A surface that mixes exposed aromatic rings with acidic side chains poses a double problem: a binder has to cover the greasy parts without burying charges that have no partner. The target here, the PRC barrel domain of ribosome maturation factor RimM from Campylobacter hominis, offers such a surface to an antibody Fv. Every structure and outcome below is a computed prediction, and none has been tested by experiment.

Target sequence: KDEFFYFEILGLEVFENEEKLGKVADIFEAGNFVFEIATDEKLIKKGFPKIFYLPYTDHFIDKISIEEGKIFSRFGFEILQNS

Starting antibody: VH: QVQLVQSGAEVKKPGSSVKVSCKASGGSIRDLLISWVRQAPGQGLEWMGWILQKYDKTNYAQKFQGRVIITADESSNTAYMELNSLKSEDTAVYYCAKMDYRISKDPDYAGPGTLDIWGQGTMVTVSS VL: DIVLTQTPLSLPVSLGDQASISCRSSQSLLHNNGSTSLHWYLQKPGQSPKLLIYKVSNRASGVPDRFSGSGSGTDFTLKISRVEAEDLGVYFCSQPIRPLRLTFGAGTKLELK

Predicted complex (target, then binder):
């Protein structure tokens, strides 16, 4: 199912096209649930923001795997580029 | 539809303990986040803590840490709240309630922290 | 922790009156993206509380449209456009903190004059 316990999501690593974008630092509501992502250090060194926001929708979230400790995203890199 | 039915009223002496039960029907206690809230006569609501057995997690309000024990038993489909070292100020109605705990894609979802199903309440009177 | 202060604590009304109940938070509930999780419960005499309004302004199932919620930041209001006898009871505002810890206001008793 696409329903998860709050603490299951905190700290999950976010990947898009096999690149790590960051980790979930917080979750809040702005219409949809939104994951606050602490941007991966490698990307911060390239000049990307320290934090970005990934809405929990089918558009942005491909899969959440508690077993792997990962979230697989779509269009998350575009959010980073346009922040 | 989930329903929560609590054990009957109790009269206790100071220094004793009370254990209130909360039996679920229409769903498994294992999958329900059961929160406990009390209300002293003529007073407001006070959150005590919760259990979510599926993830082996409990959380207690700081005021009750060390005095309250919340458990659940899947075989009887029942949650329990035990409050130790009772004082007269613990006289209250004790409620169990189902708390939403899941993060969902549905934008109309009420969200974590809402108490949508309540038990009928259990009066606990602590007197000499 | 966040403290929720409700005013008034008692609100005497006549049936048909408009009623307004305030809930004020000690800290802003507004998130960076405008999200606010403030809920209202009604406890009718002799009954368990029931969810009335969730997320500031959304009516729970079966709640009549004479109930409306508003507010943001630290100031929130519940309004009843025309009080009916079934509306009497105690209204509580509530804030989940990090969704799984709860706090409640002290309550506002809506009662007949």

Numbering runs sequentially along each chain. HC and LC mark the antibody's heavy and light chains, and unprefixed residues belong to the target. Each candidate is built from and compared with the reference, the best design so far.

The first candidate, HC I103E/A110D in CDR-H3, is computed to be unfavorable. HC I103 pairs its backbone with F4 and nestles among Y6, I27, F33, F35 and Y56, while HC A110 has no steady partner. The candidate cannot be placed reliably. A carboxylate in that hydrophobic cluster is a likely cause, though either swap could contribute.

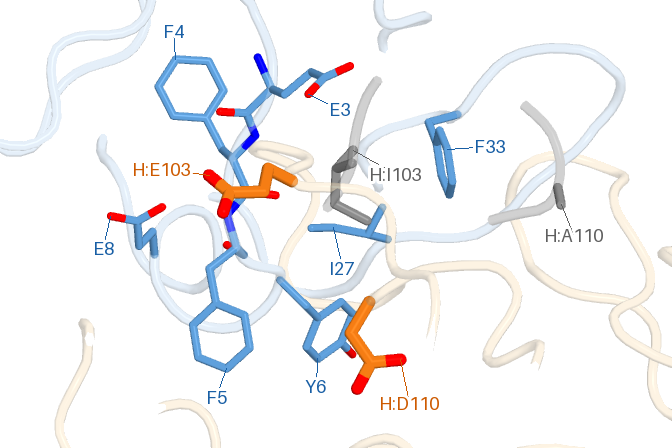
HC I103E/A110D overlaid on the reference pose near F4, Y6, I27 and F33, with old side chains gray, new ones orange and target residues blue. Each close-up shows one of several predicted models, with close polar atoms joined by dashes; the description keeps to bonds found in a majority of the models.

With HC Y101N, also in CDR-H3, computed binding stays about level. Asparagine keeps the tyrosine's contact with F5, and the position gains a backbone hydrogen bond to Y6. That bond may only offset the lost ring. The reference is unchanged.

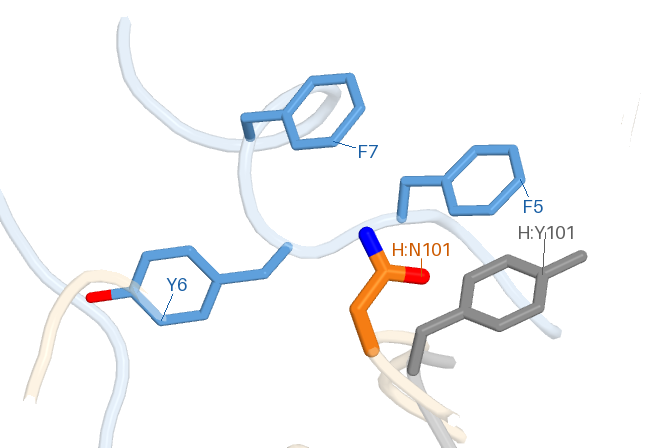
HC Y101N beside F5, Y6 and F7.

LC R98S, in CDR-L3, gives a predicted loss. The arginine forms a salt bridge with D26, which short, neutral serine cannot replace. No dependable pose emerges, suggesting that this charge pair helps anchor the light chain.

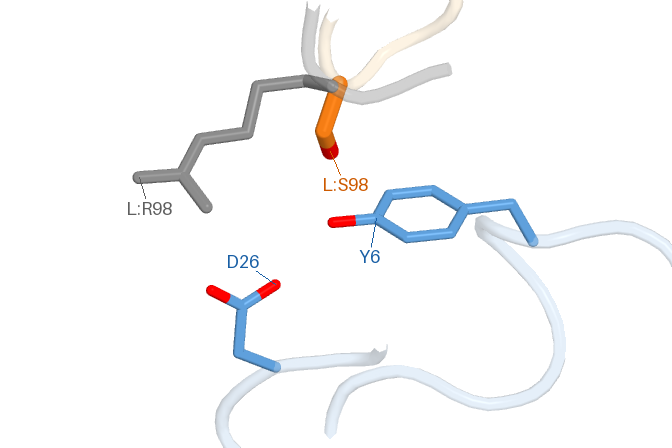
LC R98S overlaid on the reference pose near Y6 and D26.

LC H31L/P99Y scores below the reference. In CDR-L1, LC H31 rests against F28, whereas LC P99 in CDR-L3 has no lasting contact. The candidate's placement is uncertain, so contacts cannot say which swap is responsible.

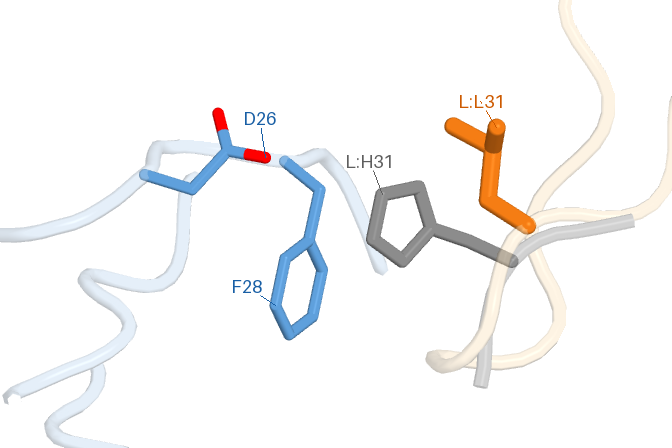
LC H31L near D26 and F28.

For HC Y101N with LC H31P, the modelled interaction gets much stronger, and this candidate becomes the reference. HC N101 again touches F5 and pairs its backbone with Y6. In CDR-H2, HC L52 and HC Y55 leave F5, while HC W50 and HC L52 engage F7. Since HC Y101N alone changes little, the proline seems decisive, by itself or through the combination. It gives up the F28 contact and makes no steady new one, so it may act by shaping CDR-L1.

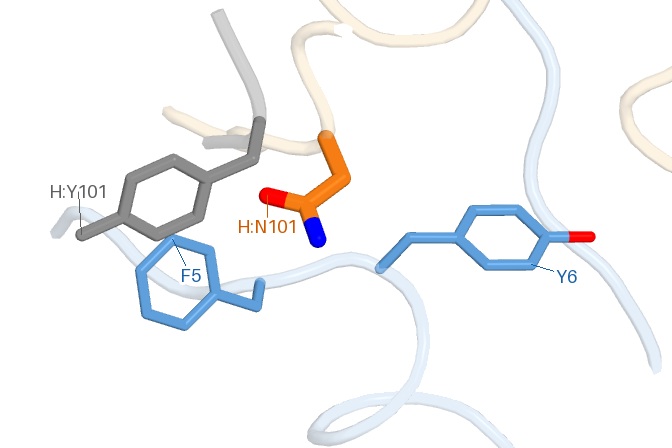
HC Y101N beside F5 and Y6.

Next comes HC N101Q with LC L100I, and computed binding goes down. The longer glutamine loses F5 and trades the backbone pairing with Y6 for a hydrogen bond that probably uses its side chain. In CDR-L3, isoleucine keeps the leucine's Y6 contact and adds F7. Several other CDR-H3 contacts fade, hinting at a displaced loop.

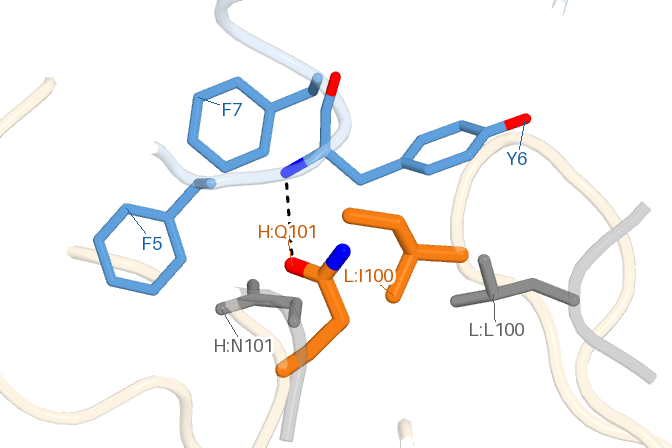
HC N101Q and LC L100I around F5, Y6 and F7.

LC L100Y is computed to be unfavorable. Tyrosine retains Y6, hydrogen-bonds to its backbone and reaches F7. However, HC P107 loses F33 and HC P112 loses Y6, so the larger ring may gain its contacts at the expense of neighboring CDR-H3.

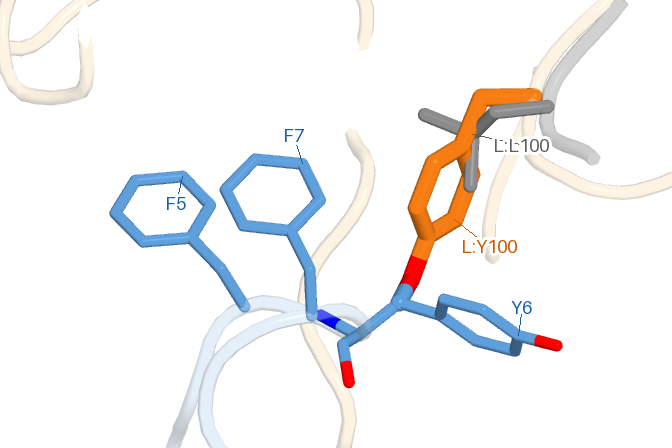
LC L100Y near F5, Y6 and F7, with the reference overlaid on the new pose.

HC W50L/K105H brings a predicted loss. Leucine drops the tryptophan's contact with F7. In CDR-H3, the lysine forms salt bridges with D2 and D58; histidine, shorter and mostly neutral, forfeits both and engages only Y56. Either change could account for the result.

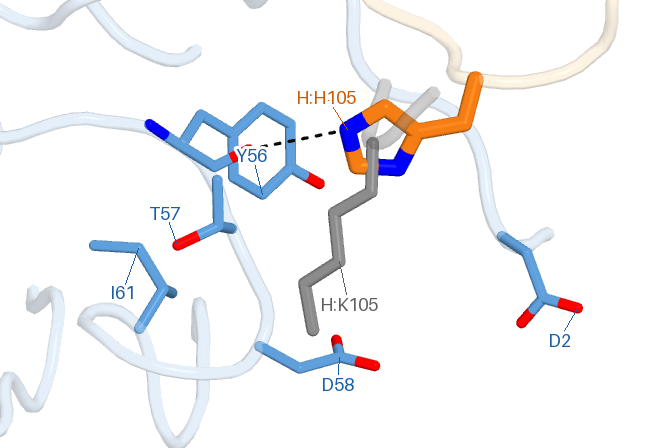
HC K105H among D2, Y56, T57, D58 and I61.

LC P99I scores above the reference and replaces it. Where proline had no steady partner, isoleucine touches L10 and makes a backbone hydrogen bond to D26. Unlike proline, it has a backbone NH to donate, so the benefit plausibly combines main-chain bonding with hydrophobic contact.

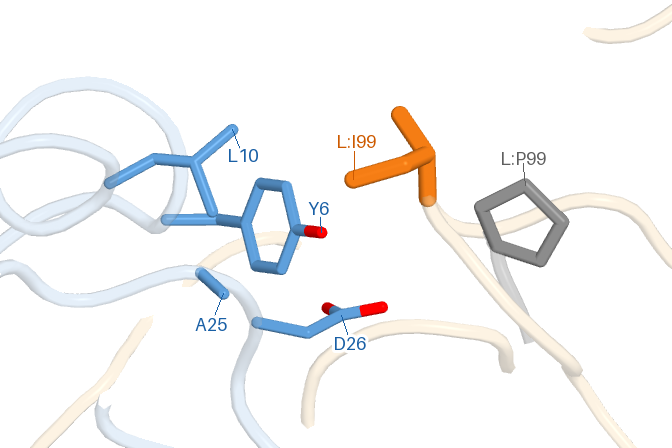
LC P99I near Y6, L10, A25 and D26.

With HC I103R and LC I99Y, the modelled interaction gets much weaker. One swap puts a long, charged side chain into the hydrophobic cluster, and the other puts a bulky ring where isoleucine meets L10. No trustworthy pose results, and their effects cannot be separated.

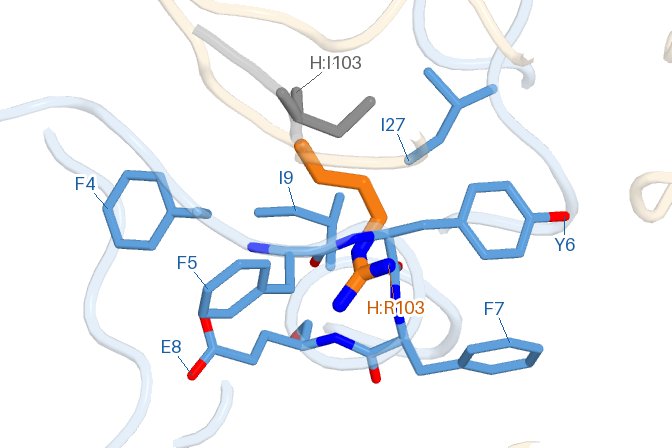
HC I103R overlaid on the reference pose near F4, F5, Y6 and I27.

LC P31H restores the starting residue, and computed binding falls sharply. In the current reference the proline lies against Y53. Histidine instead touches A30 and hydrogen-bonds to the E29 backbone, while HC P107 and HC P112 lose F33 and Y6, respectively. This single swap confirms the proline's importance in the model, perhaps as a restraint on loop shape.

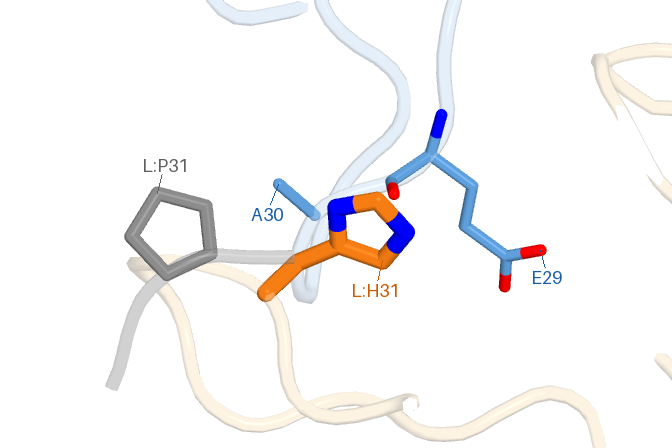
LC P31H near E29 and A30, with the reference overlaid on the new pose.

HC G111S with LC I99P produces a large predicted loss. Proline surrenders L10 and the D26 hydrogen bond, merely grazing Y6 and F7. In CDR-H3, serine loses the glycine's faint contact with F33. Undoing the earlier isoleucine gain probably explains part of the drop, and serine may also strain its loop.

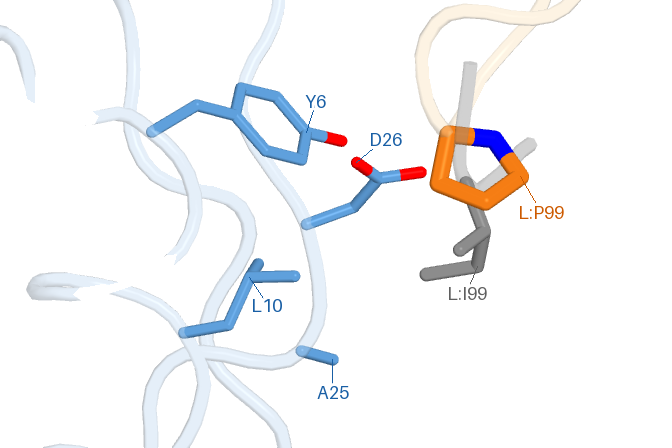
LC I99P near Y6, L10, A25 and D26.

LC L30V/H39Y, in CDR-L1, scores about even with the reference, which stays. Valine preserves the leucine's contacts with F28 and Y53. Tyrosine turns a marginal contact with E29 into a hydrogen bond, but HC P112 loses Y6, so small effects may cancel.

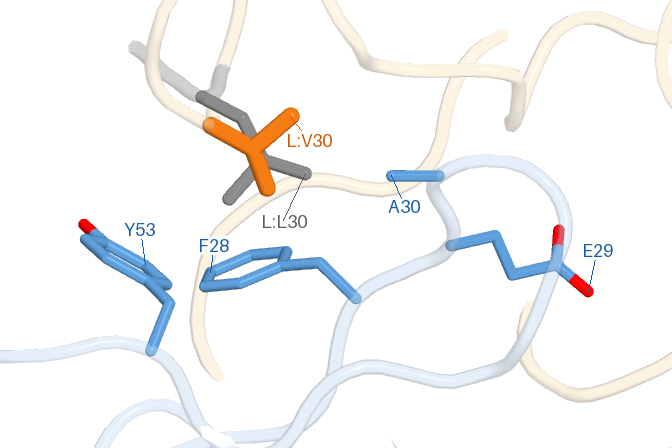
LC L30V beside F28, E29, A30 and Y53.

HC N101W with LC P31N is computed to be strongly unfavorable. Tryptophan still touches F5 but loses the backbone pairing with Y6, and asparagine leaves Y53. HC W50 and HC L52 also let go of F7. Removing the proline could be enough, so the tryptophan's share is unclear.

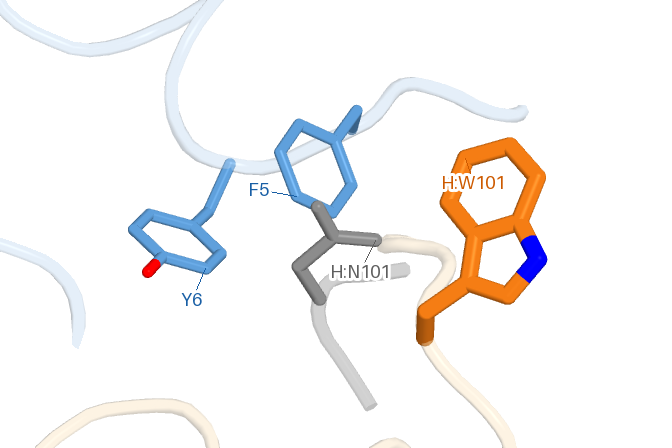
HC N101W beside F5 and Y6.

For HC Y55I with LC P31V, computed binding goes far down. The CDR-H2 isoleucine maintains the tyrosine's F7 contact, whereas valine loses Y53. Even new salt bridges, from HC K54 to E8 and HC R102 to E3, do not compensate. The missing proline is again the likelier cause, although it is not isolated here.

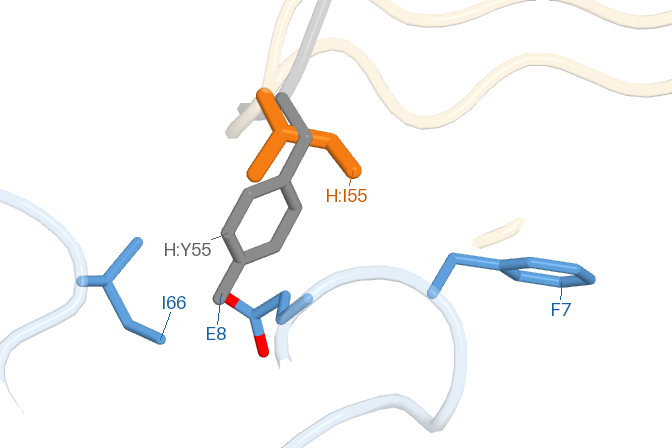
HC Y55I near F7, E8 and I66, with the reference overlaid on the new pose.

The best design overall carries HC Y101N and LC H31P/P99I. Its predicted binding is far better than the start's, with moderate confidence in the modelled interface.

Final antibody: VH: QVQLVQSGAEVKKPGSSVKVSCKASGGSIRDLLISWVRQAPGQGLEWMGWILQKYDKTNYAQKFQGRVIITADESSNTAYMELNSLKSEDTAVYYCAKMDNRISKDPDYAGPGTLDIWGQGTMVTVSS VL: DIVLTQTPLSLPVSLGDQASISCRSSQSLLPNNGSTSLHWYLQKPGQSPKLLIYKVSNRASGVPDRFSGSGSGTDFTLKISRVEAEDLGVYFCSQPIRILRLTFGAGTKLELK

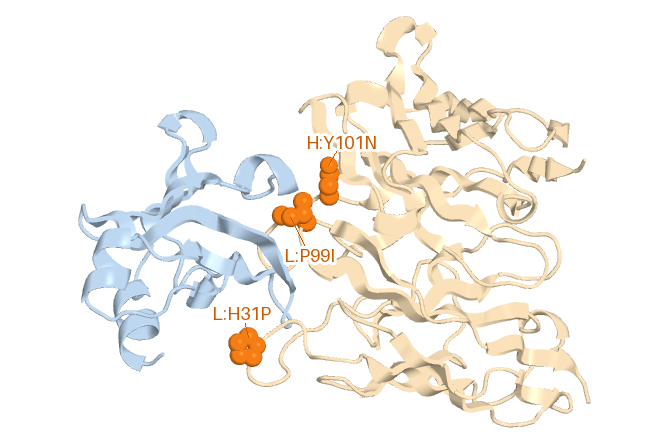
The final complex, with the target pale blue, the antibody pale orange and side chains that differ from the start as orange spheres.

The predictions favor a binder that follows the target's backbone while covering its aromatics. HC N101 and HC I103 pair with the main chain at Y6 and F4, with the isoleucine supplying a hydrophobic side chain for Y6, I27, F33 and Y56. CDR-H2, including HC W50, covers F7. Long, positive side chains suit the acids: LC R98 for D26 and E36, and HC K105 for D58. The light chain does best with proline at 31, isoleucine at 99 and leucine at 100.

The models argue against replacing LC P31, putting serine at LC 98 or enlarging LC 100 to tyrosine. On the weaker evidence of paired swaps, they also disfavor charge at HC 103 and tyrosine at LC 99. An added hydrogen bond or salt bridge brings no assured predicted gain, especially when CDR-H3 loses contact with Y6 or F33.